The starting design, a helical minibinder of 64 residues, had no well-defined position on its target, a response regulator from Ferrovibrio (possibly a single domain of it). All structures and binding effects described here were computed, and none was measured.

Target sequence: MPHTHMMMLAAQQPPKAAVVLVVEDDDLVRLMTVDYLESCGYLVLEADNAAKARAWFERQAIDLMFTDVQMPGDMDGIALAEWARANHPTVPVIVTSGVASELARYAAGLMMAKPYDLDAVHARIQAALGKRILPSG

Starting binder sequence: EREEERRFIEEIKREVREAFREYRRARAANGGNPEDDPSVRRAALIFQALWALYYLMREEARAA

Predicted structure:
């Protein structure tokens, strides 16, 4: 017996693919991550550096950012995550690193050690987005 | 000069790209559900193994 659909369709909000921004400088890793997440049903934006990532925030709403720490350019991924927290505080950020000291220094949000399994990325994104439950108003 | 090492890394990169392409092709033929088809599962395993190898080698090269 279905437990009522009183799961609170709190808003008549239509289903919409979550917008995930992937920030990764390695073309191969970025391509595979984007392709996998698109297959999971996300609308995926991509950037190969922090400046392009910040430009995406100016152009549209982003539901989650997934970023590598080690990137060439004006910001690394921790600096980018801190920028996003200051300027877009409702957007969860997942940060990945292959360097344990970097992981230990970033205290907020979800961290993933490299190498990571693509299924684990999807699960962590779902968990982060799940904490953004719609207000029951 | 370690020309052989650079050549080896480029070979792994090429193998990852080919495995990825194989995986995408197999998945498209089966609606993208690896659990429904052994050939899709096999392609996914090969791709994941090569991707993990490339990733670790890349991280070691960056650290050096």
């Amino acid at each position: 017996m279905p437990h009522t659909h009183m799961m609170m369709l709190a808003a008549q909000q239509p289903p919409k693919a979550a917008v995930v921004l992937v920030v990764e400088d390695d073309d191969l890793v970025r391509l595979m991550t984007v392709d996998y997440l698109e297959s999971c049903g996300y609308l995926v934006l991509e950037a190969d550096n922090a400046a392009k990532a910040r430009a995406w925030f100016e152009r549209q709403a982003i539901d989650l950012m997934f970023t590598d720490v080690q990137m060439p350019g004006d910001m690394d991924g921790i600096a980018l995550a801190e920028w996003a927290r200051a300027n877009h505080p409702t957007v969860p950020v997942i940060v990945t690193s292959g360097v344990a000291s970097e992981l230990a220094r970033y205290a907020a949000g979800l961290m993933m050690a490299k190498p990571y399994d693509l299924d684990a990325v999807h699960a962590r994104i779902q968990a982060a987005l799940g904490k953004r439950i719609l207000p029951s108003g | 000069e370690r020309e052989e090492e650079r050549r080896f890394i480029e070979e792994i990169k090429r193998e990852v790209r080919e495995a990825f392409r194989e995986y995408r092709r197999a998945r498209a033929a089966n609606g993208g559900n690896p659990e429904d088809d052994p050939s899709v599962r096999r392609a996914a395993l090969i791709f994941q193994a090569l991707w993990a190898l490339y990733y670790l080698m890349r991280e070691e090269a960056r650290a050096a």

Each design was made by editing the best binder so far, called the reference, and was then compared with it.

The first edit, L56I, replaced Leu56 in the binder's second helix, which had no reliable contacts. It was predicted to be tolerated, but the binder still found no definite position. Rearranging the branches of this side chain apparently offered nothing new, and the starting design remained the reference.

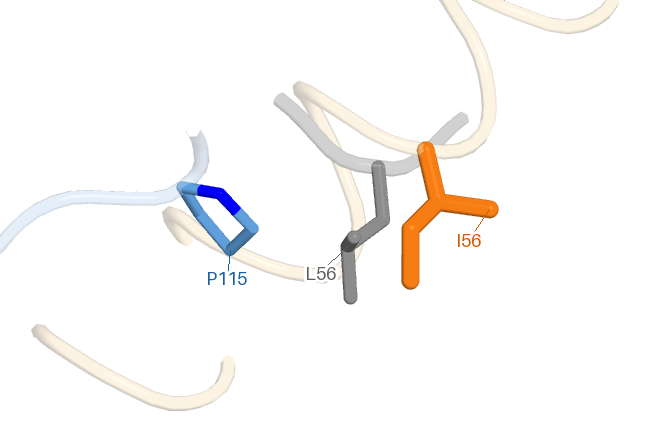
Close-up of L56I near target Pro115, with the old side chain in gray, the new one in orange and target residues in blue. Here and below, any dashes link polar atoms that lie close in one sampled model; the text goes by what most predictions agree on, which may be fewer bonds.

R24Y put an aromatic ring in place of Arg24 in the first helix, which likewise had no assignable partner. The modelled interaction got weaker, and the edit was dropped. With both placements uncertain, no particular contact could be blamed.

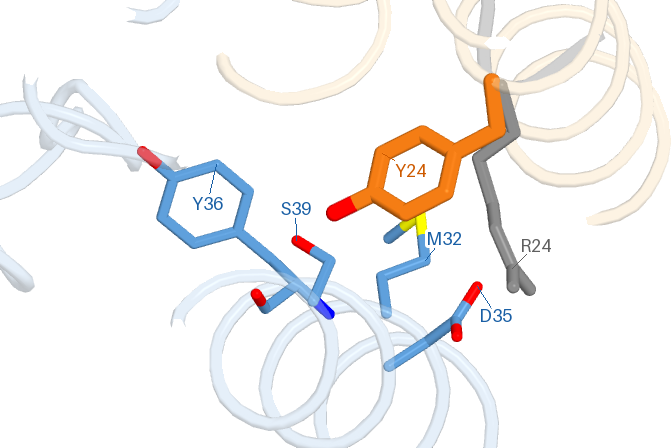
R24Y with target Met32, Asp35, Tyr36 and Ser39, the old binder overlaid on the new pose.

Y55Q exchanged Tyr55 in the second helix, also without dependable contacts, for glutamine. The predicted gain was large, and this design became the reference. The binder now had a defined position, with Gln55 lying against the target's Pro115 and Tyr116 and hydrogen bonding to the Tyr116 backbone. A slender, flexible amide could probably reach this loop backbone in a way that a rigid ring could not.

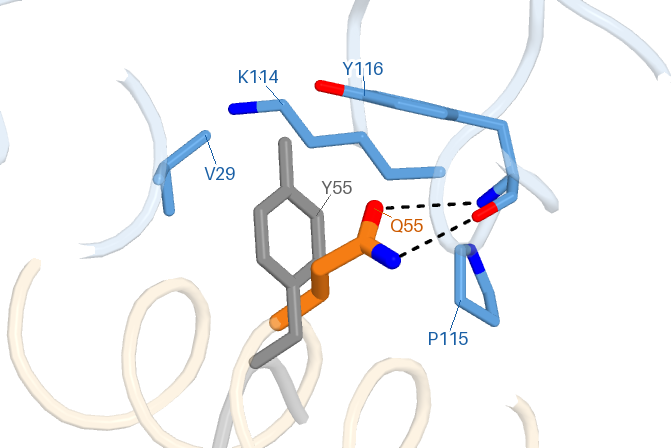
Y55Q with target Val29, Lys114, Pro115 and Tyr116.

In the first helix, Val16 rested on the target's helical residues Leu28 and Met32, and V16L lengthened it. The edit was predicted to improve binding and was carried forward. Leu16 touched the same partners, so the benefit may have come from a snugger hydrophobic fit or from leucine's greater preference for helices.

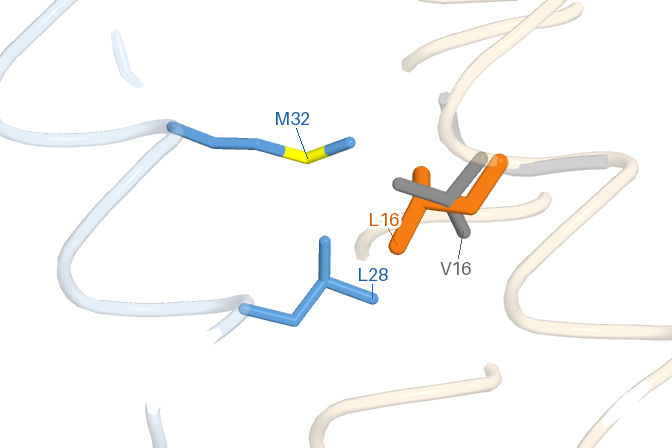
V16L with target Leu28 and Met32.

Y54F removed the hydroxyl from Tyr54 in the second helix, a residue that hydrogen bonded to the target's Asp26 and lay against Asp26, Leu28 and Val29. A predicted loss followed, so tyrosine stayed. Phe54 reached only Val29, suggesting that the hydroxyl both supplied a polar bond and held the ring against its other neighbours.

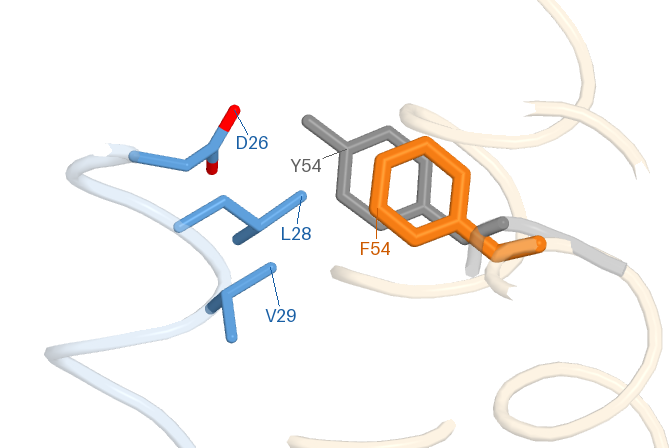
Y54F with target Asp26, Leu28 and Val29.

One turn away, Trp51 sat among the target's Val29, Met32, Tyr116 and Leu118 and hydrogen bonded to the Tyr116 backbone. W51F gave it a smaller ring. The modelled interaction got stronger, making this the new reference. Phe51 kept all those neighbours, although the hydrogen bond disappeared, as did a salt bridge from binder Arg58 to target Asp68. The contacts alone did not explain the gain, but phenylalanine may have fitted the hydrophobic patch more comfortably.

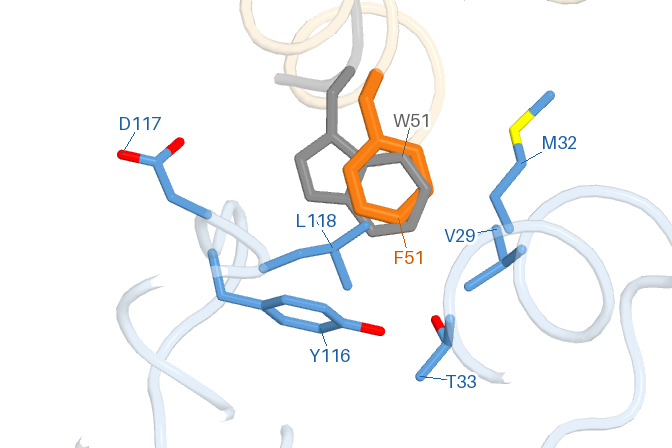
W51F with target Val29, Met32, Thr33, Tyr116, Asp117 and Leu118.

Q55F replaced the binder's Gln55, which touched Pro115 and Tyr116 and bonded to the latter's backbone. It was predicted to be severely damaging and was discarded. Phe55 contacted Val29 and Lys114 as well as the old partners, but it could not make the hydrogen bond, and binder Arg58 lost its salt bridge to target Asp25. The wider contact seemingly could not make up for a missing polar anchor.

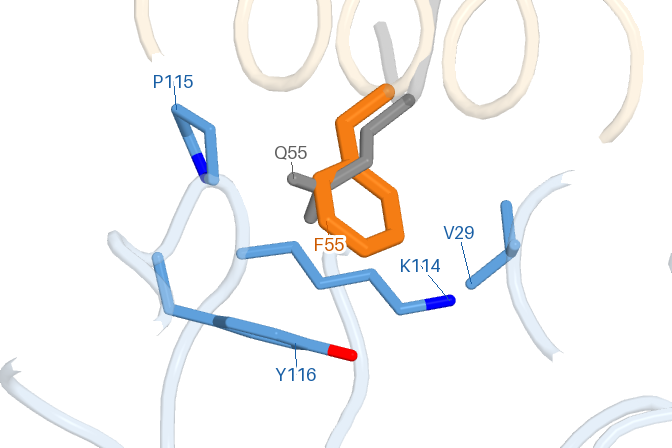
Q55F with target Val29, Lys114, Pro115 and Tyr116.

Phe20 in the first helix lay against the target's Met32 and Asp35, and F20H made its ring polar. This was predicted to be advantageous, and the design became the reference. His20 kept both neighbours and added a hydrogen bond to Asp35, while binder Gln48 gained one to the backbone of target Leu118. Histidine plausibly suited this border between greasy and charged surface, since it could engage both.

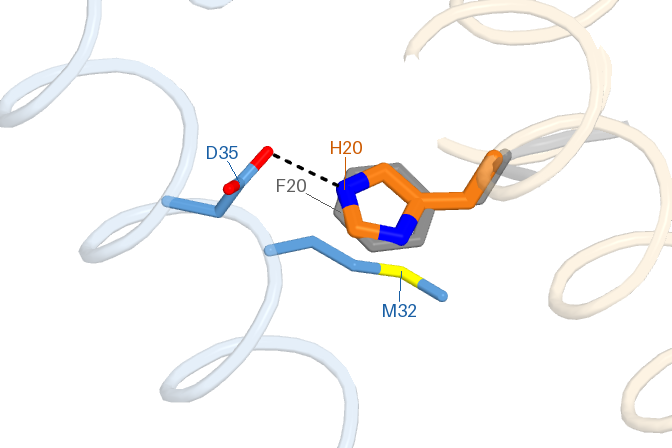
F20H with target Met32 and Asp35.

Q55Y restored the starting tyrosine in place of Gln55, the binder's link to Pro115 and the Tyr116 backbone. The edit was predicted to impair binding greatly, and glutamine was retained. Tyr55 touched and hydrogen bonded to the target's Lys114 instead. Binder Leu56, Arg58 and Glu59 also lost their respective contacts with target Pro115, Asp25 and Gly98. As with phenylalanine, a bulky ring probably disturbed the seating of the helix while giving up the backbone bond.

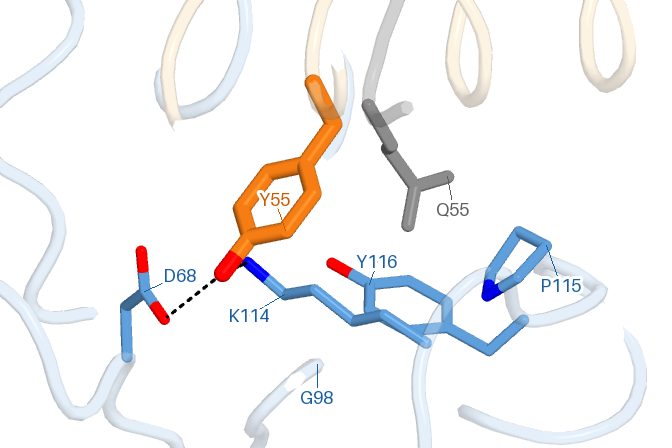
Q55Y with target Asp68, Gly98, Lys114, Pro115 and Tyr116.

Q48K placed a positive charge in the second helix, where Gln48 had hydrogen bonded to the backbone of target Leu118. Predicted binding was essentially unchanged, and the reference stood. Lys48 formed a salt bridge with target Asp119 instead, apparently trading one modest polar contact for another.

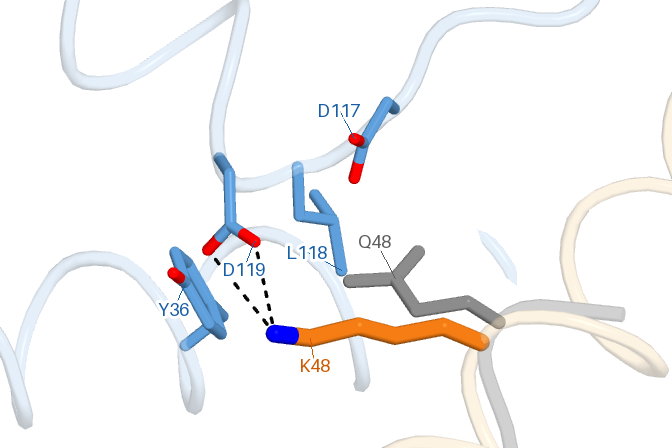
Q48K with target Tyr36, Asp117, Leu118 and Asp119.

Near the end of the second helix, Arg62 formed salt bridges with the target's Asp25 and Asp68, lay against Gln70 and bonded to its backbone, and came close to the like-charged Lys114. R62Q removed its charge. The edit was predicted to be tolerated but was not adopted. Gln62 merely grazed Gln70. Perhaps relief from repulsion offset the lost bonds, or perhaps they had contributed little.

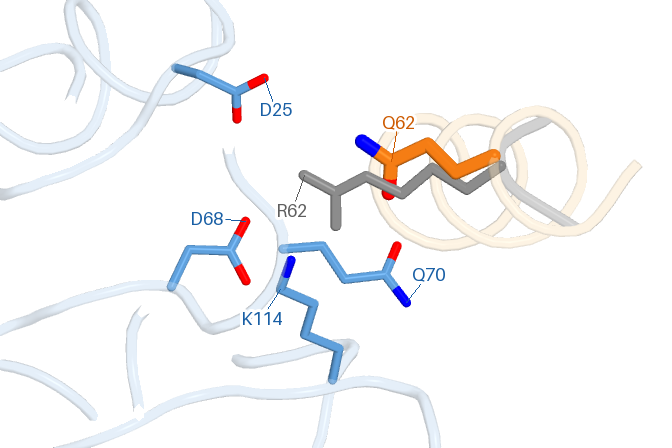
R62Q with target Asp25, Asp68, Gln70 and Lys114.

F51E substituted an acid for the binder's Phe51, which was nestled among Val29, Met32, Tyr116 and Leu118. The modelled interaction got much weaker, so phenylalanine stayed. Glu51 touched only Met32 and Leu118, and binder Gln48 lost its bond to the Leu118 backbone. Both aromatic residues had covered this patch more fully, and pressing a carboxylate against it probably cost favorable contact with water too.

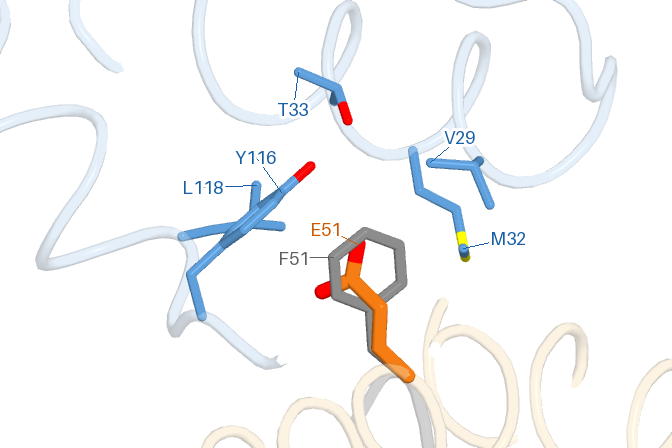
F51E with target Val29, Met32, Thr33, Tyr116 and Leu118.

Arg27 in the first helix made a salt bridge with target Asp35 and both touched and hydrogen bonded to Ser39. R27K changed it to lysine. There was no clear predicted gain or loss, and the reference was unchanged. Lys27 kept only the hydrogen bond to Ser39, implying that the salt bridge was dispensable.

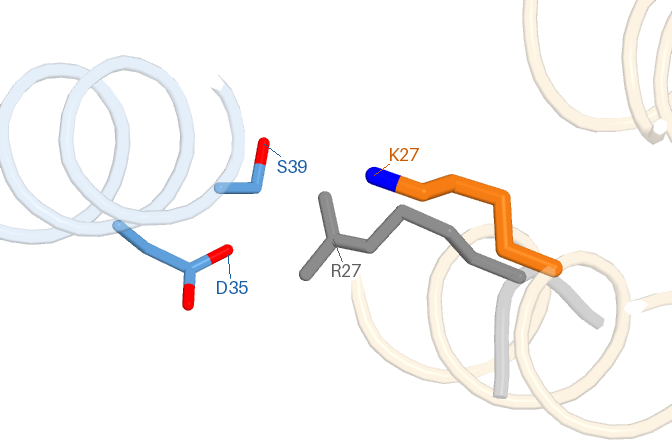
R27K with target Asp35 and Ser39.

R17M removed the charge from Arg17, a first-helix residue leaning on target Leu28. The modelled interaction stayed about as strong, and arginine was kept. Met17 leaned on Leu28 too, so this contact probably depended on the nonpolar length common to both side chains.

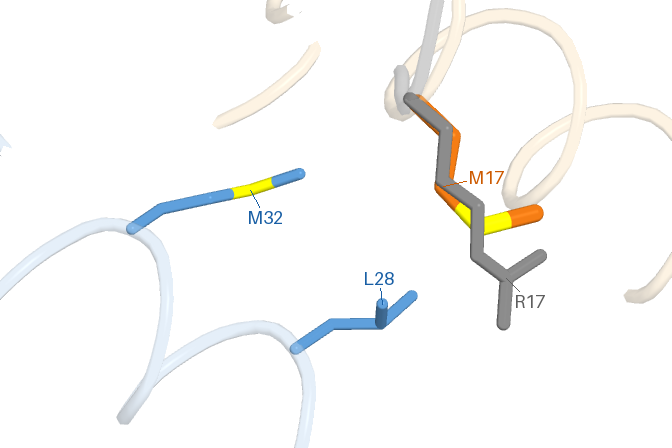
R17M with target Leu28 and Met32.

Q48G deleted the side chain of binder Gln48, the hydrogen-bonding partner of the Leu118 backbone. The edit was predicted to be tolerated, leaving the reference in place. Gly48 had no persistent contact with the target. Together with the lysine result, this suggested that position 48 contributed little, and that its new bond was unlikely to explain the predicted gain from F20H.

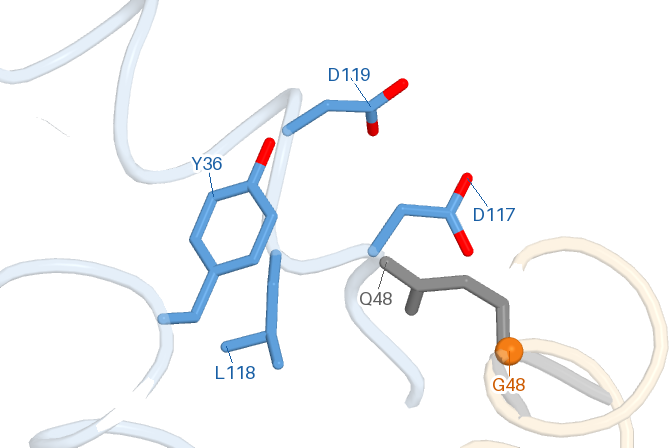
Q48G with target Tyr36, Asp117, Leu118 and Asp119.

R62K kept the charge at binder position 62, where arginine engaged Asp25, Asp68 and Gln70 and sat near Lys114. Its predicted effect was neutral, and it was not carried forward. Lys62 retained the Asp68 salt bridge and touched Gln70, still close to Lys114, but lost the Asp25 bridge and the backbone bond. With glutamine also accepted, the position appeared undemanding.

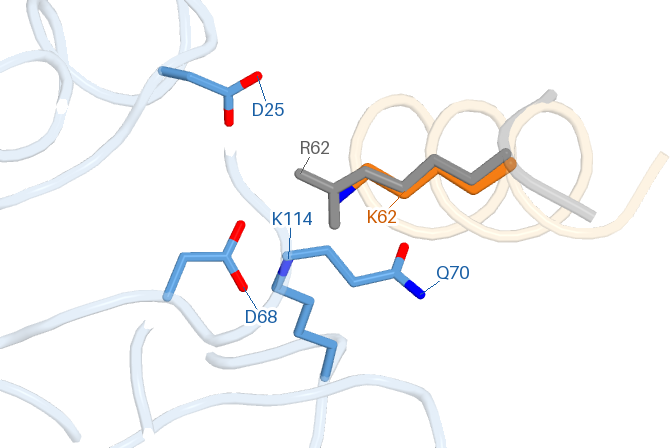
R62K with target Asp25, Asp68, Gln70 and Lys114.

F47Y added a hydroxyl to Phe47 in the second helix, whose ring lay on the target's Met32 and Leu118. The result was a large predicted loss, and the edit was rejected. Tyr47 kept both partners. Elsewhere, binder Leu16 regained a lapsed contact with Leu28, while Ala52 left Pro115 and Gln48 lost its Leu118 bond. These small shifts did not readily explain so large an effect, but the hydroxyl may have been crowded or left without a polar partner.

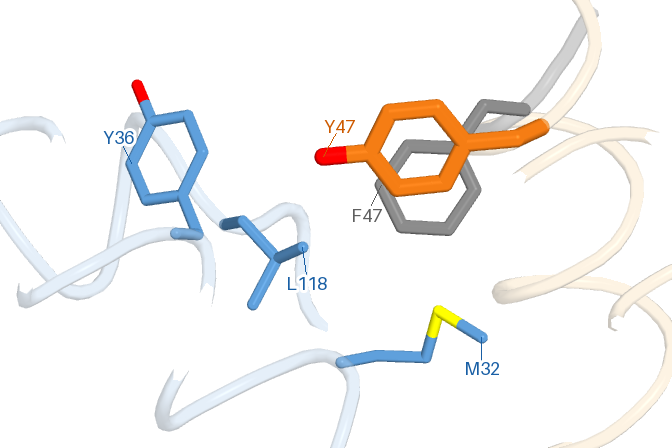
F47Y with target Met32, Tyr36 and Leu118.

The best design overall was the one produced by F20H, which carried V16L, F20H, W51F and Y55Q. Its modelled interaction was far stronger than that of the starting design, and its interface was predicted with confidence.

Final binder sequence: EREEERRFIEEIKRELREAHREYRRARAANGGNPEDDPSVRRAALIFQALFALYQLMREEARAA

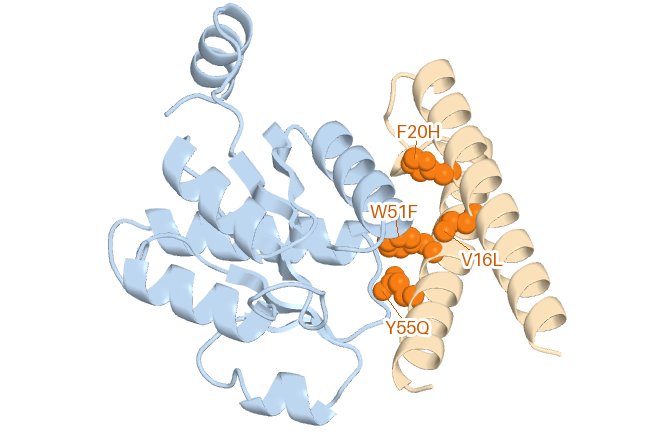
The whole final complex, with the target in pale blue, the binder in pale orange and the side chains that differ from the start as orange spheres.

For this target, the predictions favored a hydrophobic centre bordered by well-placed hydrogen bonds. Binder Leu16, Phe47 and Phe51 covered the patch formed by the target's Val29, Met32, Tyr116 and Leu118. Leucine was preferred to valine at position 16, and a plain phenyl ring did best at 47 and 51. Around them, the models favored glutamine at 55 to reach the Tyr116 backbone, tyrosine at 54 to bond with Asp26, and histidine at 20 to meet both Met32 and Asp35.

The changes to avoid, on these predictions, were an aromatic ring at 55, an acid at 51, an added hydroxyl at 47 and a missing one at 54. Tyrosine at 24 also fared poorly, though only before the binder had a defined position; in the best design, Arg24 paired with target Asp35. Binder Arg58 faced the target's acidic Glu24, Asp25, Asp26 and Asp68 but was never edited, so its importance remained untested. Positions 17, 27, 48 and 62 accepted the substitutions tried, even where salt bridges or hydrogen bonds were lost, and were the places where the predictions allowed the most freedom.